Mutating a minibinder against a Bradyrhizobium ammonia monooxygenase

The target was ammonia monooxygenase from Bradyrhizobium, possibly a single domain of it: MGAIGKKLRSASGADGYRAILHWCPGCDEVHGIKIAGPGASWSFNGDYERPTFNPSVLIWTNHDGQKRLPEGQRRTECHYFIRDGRIEFCADSPHKLSGQTVELSDWPYAPGTYGGVDE

The starting binder, which served as the first reference, had 63 residues: GNQVLELIFRFRDKNGKPQLKVFNFDLSDVDPDAAEAEALAALKPLSKDPILIKRHIIEAKRQ

In silico complex, binder last:
């Protein structure tokens, strides 16, 4: 996990894989957005302070913690756009910021843990 | 595919400090259970007590 400013982190892997990580104020959690490597990728405007990604990001799960949900069931966790450094939550987001637009969060952890960095 | 499996682990590094590791896999290329095993295997030599805390499917959606 690499630091790129106050808001974003990066992840890399094999075969040219790259993702941008951000903190989500609605979920209070990290989300990753794939920007390079085999398969589908989001477009990213390259602005680490005022990022834009396209298209929207839809996040769902077929697990509740470690427990798999019954066959065929899934749960939407978050659905949003990031435009010009703001996160725009779609109405199907099931959390406290559903349907709202807010500034993208700063990374919330101190240096040396959970991706925290010195300023 | 337009779907990415996201696995988020919490672990302790060699100095005992808590860390996160995020793995992403293109679901068109992997079986999800095999991807989890691969991620855990890659994390084991760098860490103590890794715990998978999130397993998400991330989908690009034009609307």
């Amino acid at each position: 996990m690499g630091a790129i400013g106050k808001k974003l982190r990066s992840a890399s892997g094999a075969d040219g894989y790259r993702a941008i990580l951000h903190w989500c104020p609605g979920c209070d959690e990290v989300h990753g957005i794939k920007i390079a490597g085999p398969g589908a990728s989001w477009s990213f405007n390259g602005d680490y302070e005022r990022p834009t990604f396209n298209p929207s990001v839809l996040i769902w799960t077929n697990h509740d913690g470690q427990k798999r949900l019954p066959e065929g069931q899934r749960r939407t966790e978050c659905h949003y756009f990031i435009r010009d450094g703001r996160i725009e939550f779609c109405a199907d987001s099931p959390h406290k910021l559903s349907g709202q637009t807010v500034e993208l969060s700063d990374w919330p952890y101190a240096p040396g843990t959970y991706g925290g960095v010195d300023e | 595919g337009n779907q990415v499996l996201e696995l988020i682990f919490r672990f302790r590094d060699k100095n005992g400090k808590p860390q996160l590791k995020v793995f992403n896999f293109d679901l068109s290329d992997v079986d999800p259970d095999a991807a989890e095993a691969e991620a855990l295997a890659a994390l084991k030599p760098l860490s103590k007590d890794p715990i998978l805390i999130k397993r998400h499917i991330i989908e690009a959606k034009r609307q």

All structures and binding outcomes here were computed with a model, and none was measured.

The first variant combined L20A and I57L. Binder Leu20, in strand 2, had rested on target Tyr114, while Ile57, in strand 3, had packed against target Trp60 and shared a backbone hydrogen bond with it. The pair was predicted to make binding worse. The model could not place this variant reliably, so its contacts offered no explanation.

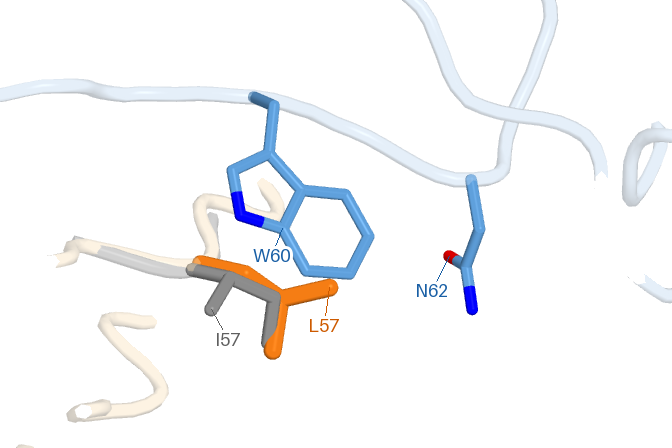
I57L beside target Trp60 and Asn62, with the old side chain gray, the new one orange and target residues blue. Dashes in these pictures mark polar contacts in a single prediction; the text counts only contacts that most of the models share.

K54S, I58L and E59H all fell in strand 3. Lys54 had formed a salt bridge with target Glu29, Ile58 had touched target Trp42 and Ile59, and binder Glu59 had contacted target Leu58 and hydrogen-bonded to Trp60. Predicted affinity came out about even with the reference, which was kept. Ser54 had no lasting contact, binder Leu58 retained only Trp42, and His59 lay against target Leu58 and Trp60. The binder also shifted, trading several contacts for one with target Arg74, so gains may have masked losses.

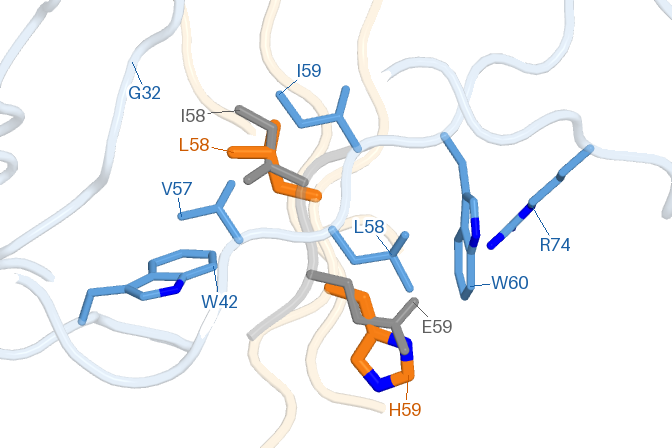
E59H and I58L among target Trp42, Leu58, Ile59 and Trp60.

I58N alone replaced the isoleucine that lay against target Trp42 and Ile59. According to the model, it increased binding, and this variant became the reference. Asn58 kept the Ile59 contact and hydrogen-bonded to the backbone of target Gly32, while binder His56 gained target Glu77. The amide probably satisfied a backbone polar group that a hydrocarbon side chain could not.

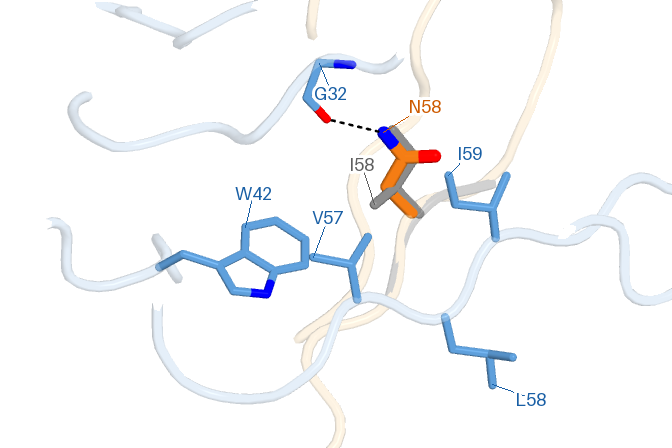
I58N near target Gly32, Trp42 and Ile59.

G1I and R62Y altered loops at opposite ends of the binder. Gly1 had grazed target Ala40, and Arg62 had leaned on target Pro55. The variant was expected to bind less well. Ile1 found no stable partner and Tyr62 still touched Pro55, which left the decline unexplained.

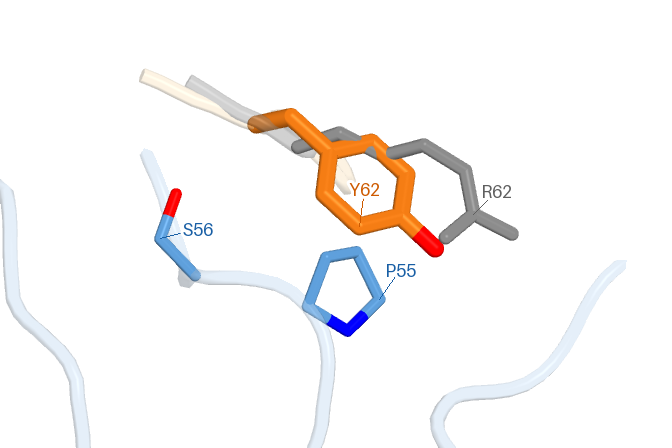
R62Y beside target Pro55 and Ser56.

P18W was paired with H56K. Pro18, in strand 2, had packed against target Thr113 and Tyr114, with a backbone hydrogen bond to the latter; His56, in strand 3, had touched target Ile59 and Glu77. Computed affinity fell behind the reference. Lys56 gained a salt bridge to target Glu29 and hydrogen bonds to Val30 and His31, but Trp18 lost Thr113. New polar bonds must repay the cost of shedding water, and these may not have offset losing the rigid proline.

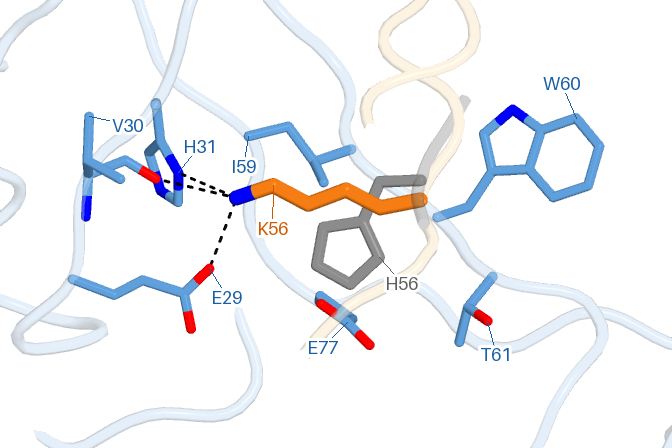
H56K near target Glu29, Val30, His31, Ile59 and Glu77.

V4W came with P18T. Val4, in strand 1, had brushed target Lys34, Ala40 and Trp42, and Pro18 had sat against Thr113 and Tyr114. In the model, binding decreased. Trp4 packed on target Lys34, Thr18 lost Thr113, and binder Lys54 lost its salt bridge. Both replacements of Pro18 had given up the same contact, suggesting that proline suited this site, although neither was tested alone.

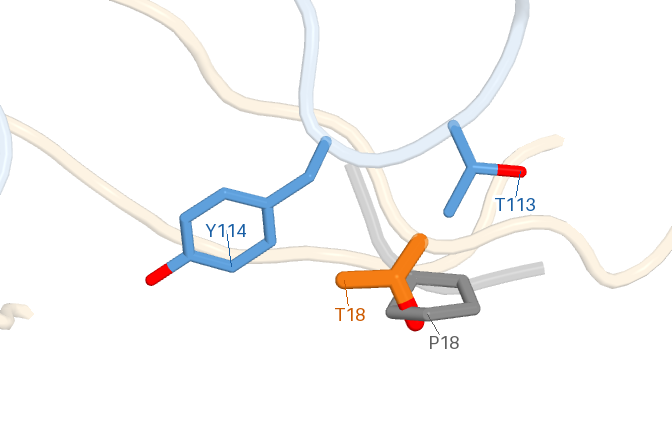
P18T beside target Thr113 and Tyr114.

I57M and E59D changed strand 3 where it paired with the target backbone. Ile57 had packed against target Trp60, and Glu59 had packed against target Leu58 while hydrogen-bonding to Trp60. Predicted binding was much worse. Met57 kept its contacts, but the shorter Asp59 no longer packed on Leu58, and bonds from binder residues 54 and 55 disappeared. Reach at position 59 may have mattered, since the tolerated histidine had kept that packing, but the flexible methionine could also have contributed.

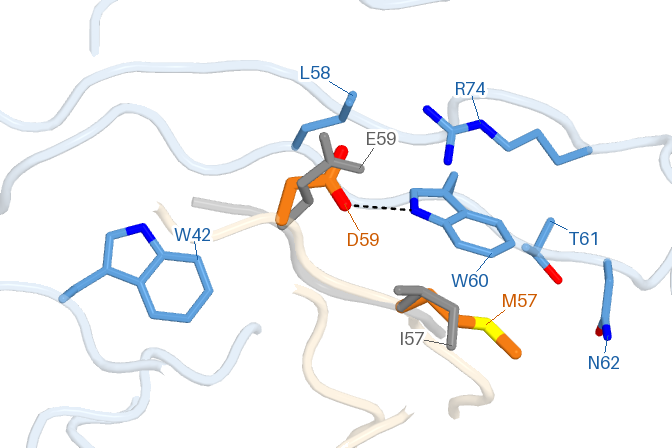
E59D and I57M near target Leu58, Trp60 and Arg74.

K61A shortened a strand 3 lysine that had lain across target Leu58 and His79 and hydrogen-bonded through its backbone to Ser56. Its modelled affinity trailed the reference. Ala61 preserved the backbone bonds but lost both packing contacts, so the lysine's long hydrocarbon stem had probably been useful.

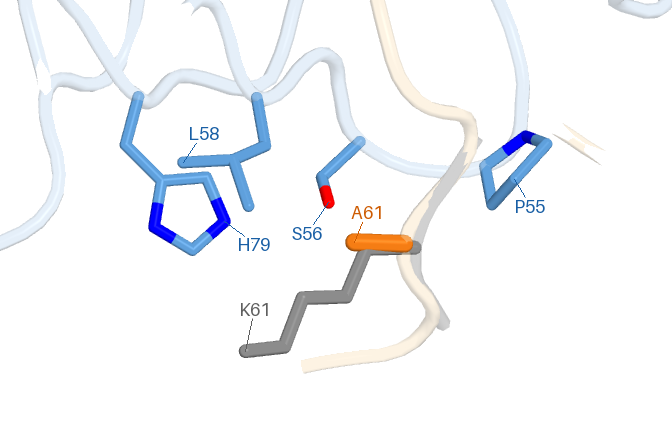
K61A near target Ser56, Leu58 and His79.

E6D removed one methylene from a strand 1 glutamate that had hydrogen-bonded to the backbone of target Gly32. The model indicated a large decrease in binding. Asp6 hardly reached Gly32, and binder Arg55 lost its backbone bond to target Thr61. With the charge unchanged, length was the likely issue.

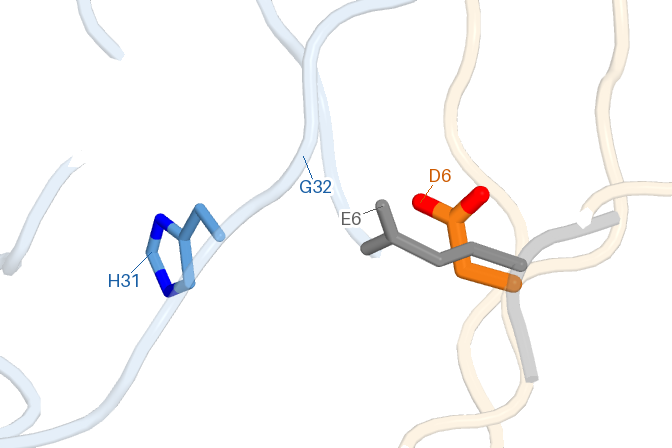
E6D beside target His31 and Gly32.

F23L, in strand 2, and D29R, in a loop, replaced two binder residues that had lacked consistent target contacts. Together they were predicted to make binding far better, and both entered the reference. Leu23 lightly touched target Tyr17, and Arg29 packed against target Pro38. Binder residues 22 and 24 gained backbone hydrogen bonds to Tyr17, and Val4 settled against target Ala40. Better seating of strand 2 may explain the gain, though neither mutation could be credited alone.

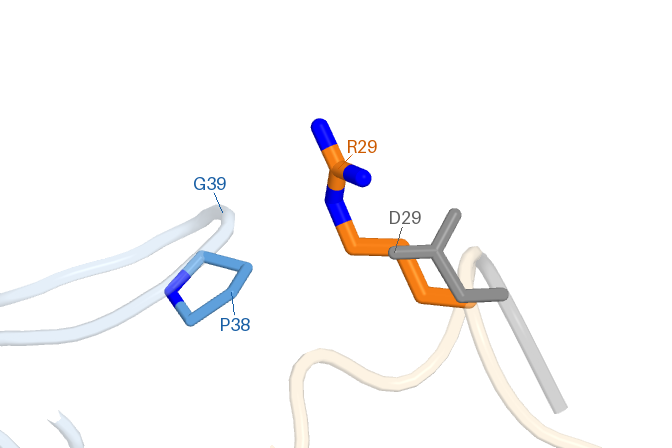
D29R beside target Pro38 and Gly39.

N24L, K54R and A60K were made together. Asn24, in strand 2, had hydrogen-bonded to target Tyr17 and touched Lys34. In strand 3, Lys54 had bonded to target Glu29 and the Val30 backbone, and Ala60 had packed against target Trp42 and Pro55. Predicted affinity came out ahead, and all three were carried forward. Leu24 kept the backbone bond to Tyr17 and spread over target Tyr17, Ala19, Gly32 and Lys34. Arg54 maintained the salt bridge, and Lys60 added a hydrogen bond to the backbone of target Ser41. Wider nonpolar contact and this bond plausibly outweighed a few losses elsewhere.

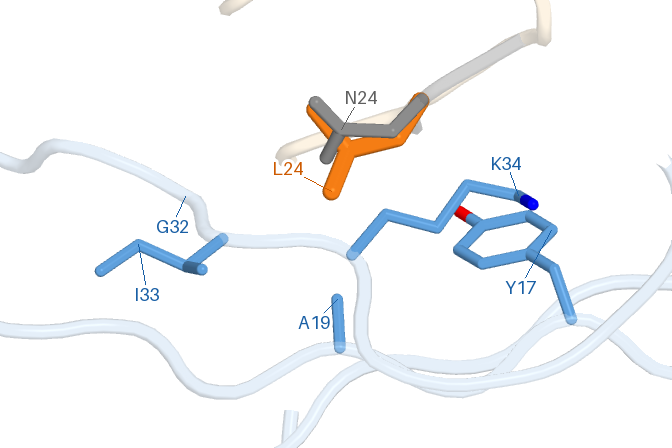
N24L among target Tyr17, Ala19, Gly32 and Lys34.

V22A was combined with R55W. Val22, in strand 2, had packed against target Leu21 and Val30. Arg55, in strand 3, had bonded through its backbone to target Thr61 and touched His63, close to the like-charged Arg68. According to the model, binding dropped sharply. Trp55 removed that charge pairing and added target Asn62, while Ala22 lost Val30. A gap in the hydrophobic packing was a plausible cause, but the bulky tryptophan could not be excluded.

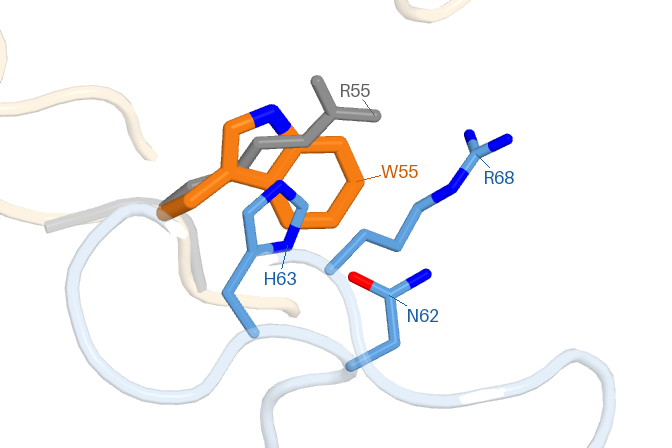
R55W near target Asn62, His63 and Arg68.

L23H and R29E revisited binder Leu23, which had skimmed target Tyr17, and Arg29, which had rested on target Pro38. The variant was expected to bind about as well, and the reference stood. His23 packed against Tyr17, while the new glutamate only grazed Pro38. Positive charge at binder position 29 therefore seemed dispensable, unless the histidine compensated for its loss.

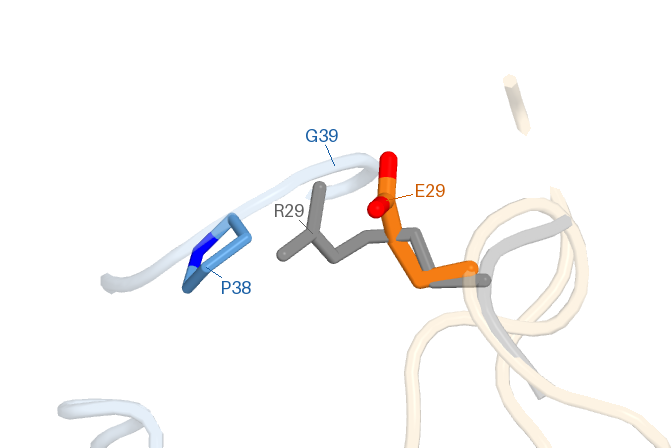
R29E beside target Pro38 and Gly39.

V22I and D26L both lay in strand 2. Val22 had contacted target Leu21 and Val30; Asp26 had touched target Gly39 and hydrogen-bonded to the Ala40 backbone. Computed affinity fell far behind the reference. Ile22 added target Met1 and Leu26 added Pro38, but the Ala40 bond vanished, as did binder Leu24's backbone bond to target Tyr17. The larger side chains may have unseated the strand, with extra packing failing to replace the hydrogen bonds.

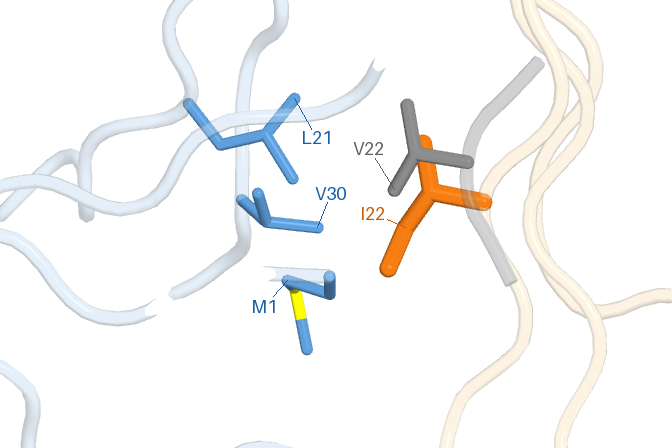
V22I among target Met1, Leu21 and Val30.

K61R exchanged the lysine lying across target Leu58 and His79 for another long, positive residue. The model showed essentially unchanged binding, and lysine was retained. Arg61 kept the Ser56 backbone bonds and Leu58 packing, but lost His79 and approached the like-charged target Arg74. Since alanine had lost both packing contacts and fared worse, covering Leu58 appeared to be the more important role.

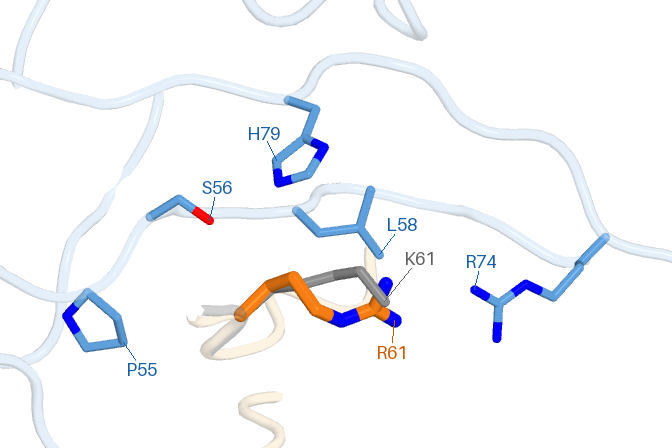
K61R near target Ser56, Leu58, Arg74 and His79.

Q3D placed a negative charge in strand 1, where Gln3 had only lightly touched target Ala40 and Trp60. It was predicted to make binding much worse. Asp3 held no target contact and the binder moved: Val4 and Leu24 lost target Lys34, and Leu24 lost its backbone bond to Tyr17. Aspartate is poorly suited to strands and may have disturbed this one, though the contacts did not establish why the binder shifted.

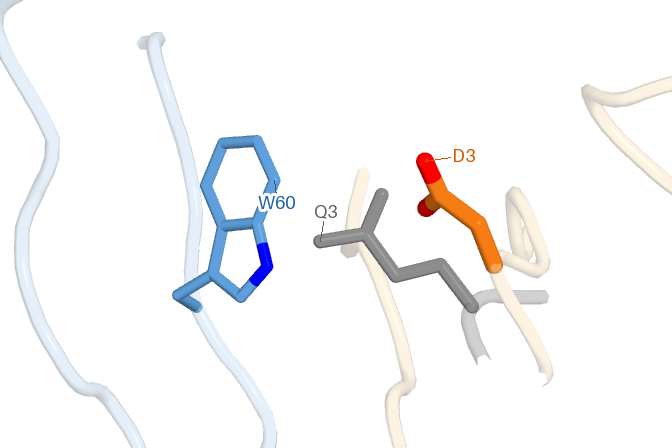
Q3D near target Trp60.

The best design overall carried F23L, N24L, D29R, K54R, I58N and A60K. It had a confidently modelled interface and was predicted to bind far better than the start: GNQVLELIFRFRDKNGKPQLKVLLFDLSRVDPDAAEAEALAALKPLSKDPILIRRHINEKKRQ

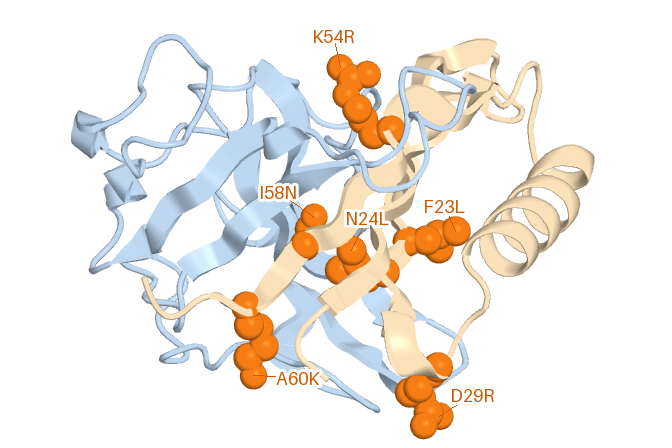
The whole final complex, with the target pale blue, the binder pale orange and side chains that differ from the start as orange spheres.

The predictions favored a binder whose strand 3 paired with the target backbone at Ser56, Leu58 and Trp60, while strand 2 was anchored at target Tyr17 and Tyr114. The clearest side-chain preferences came from single mutations: glutamate at binder position 6 and asparagine at 58, both reaching the target Gly32 backbone, and a long residue, lysine or arginine, at 61 to cover target Leu58.

Combined mutations gave more tentative support to binder Pro18 and Leu20 against target Tyr114, Val22 against Leu21 and Val30, Leu24 beside Tyr17, and Asp26 bonding to Ala40. In strand 3 they favored binder Ile57 on target Trp60, a position 59 long enough to pack on Leu58, and Lys60 reaching Ser41. Binder positions 23 and 29 tolerated some variety. The predictions argued against aspartate at 3 or 6, alanine at 61 and, less certainly, resizing Val22 or adding bulky hydrophobic residues at the expense of hydrogen bonds to the target backbone.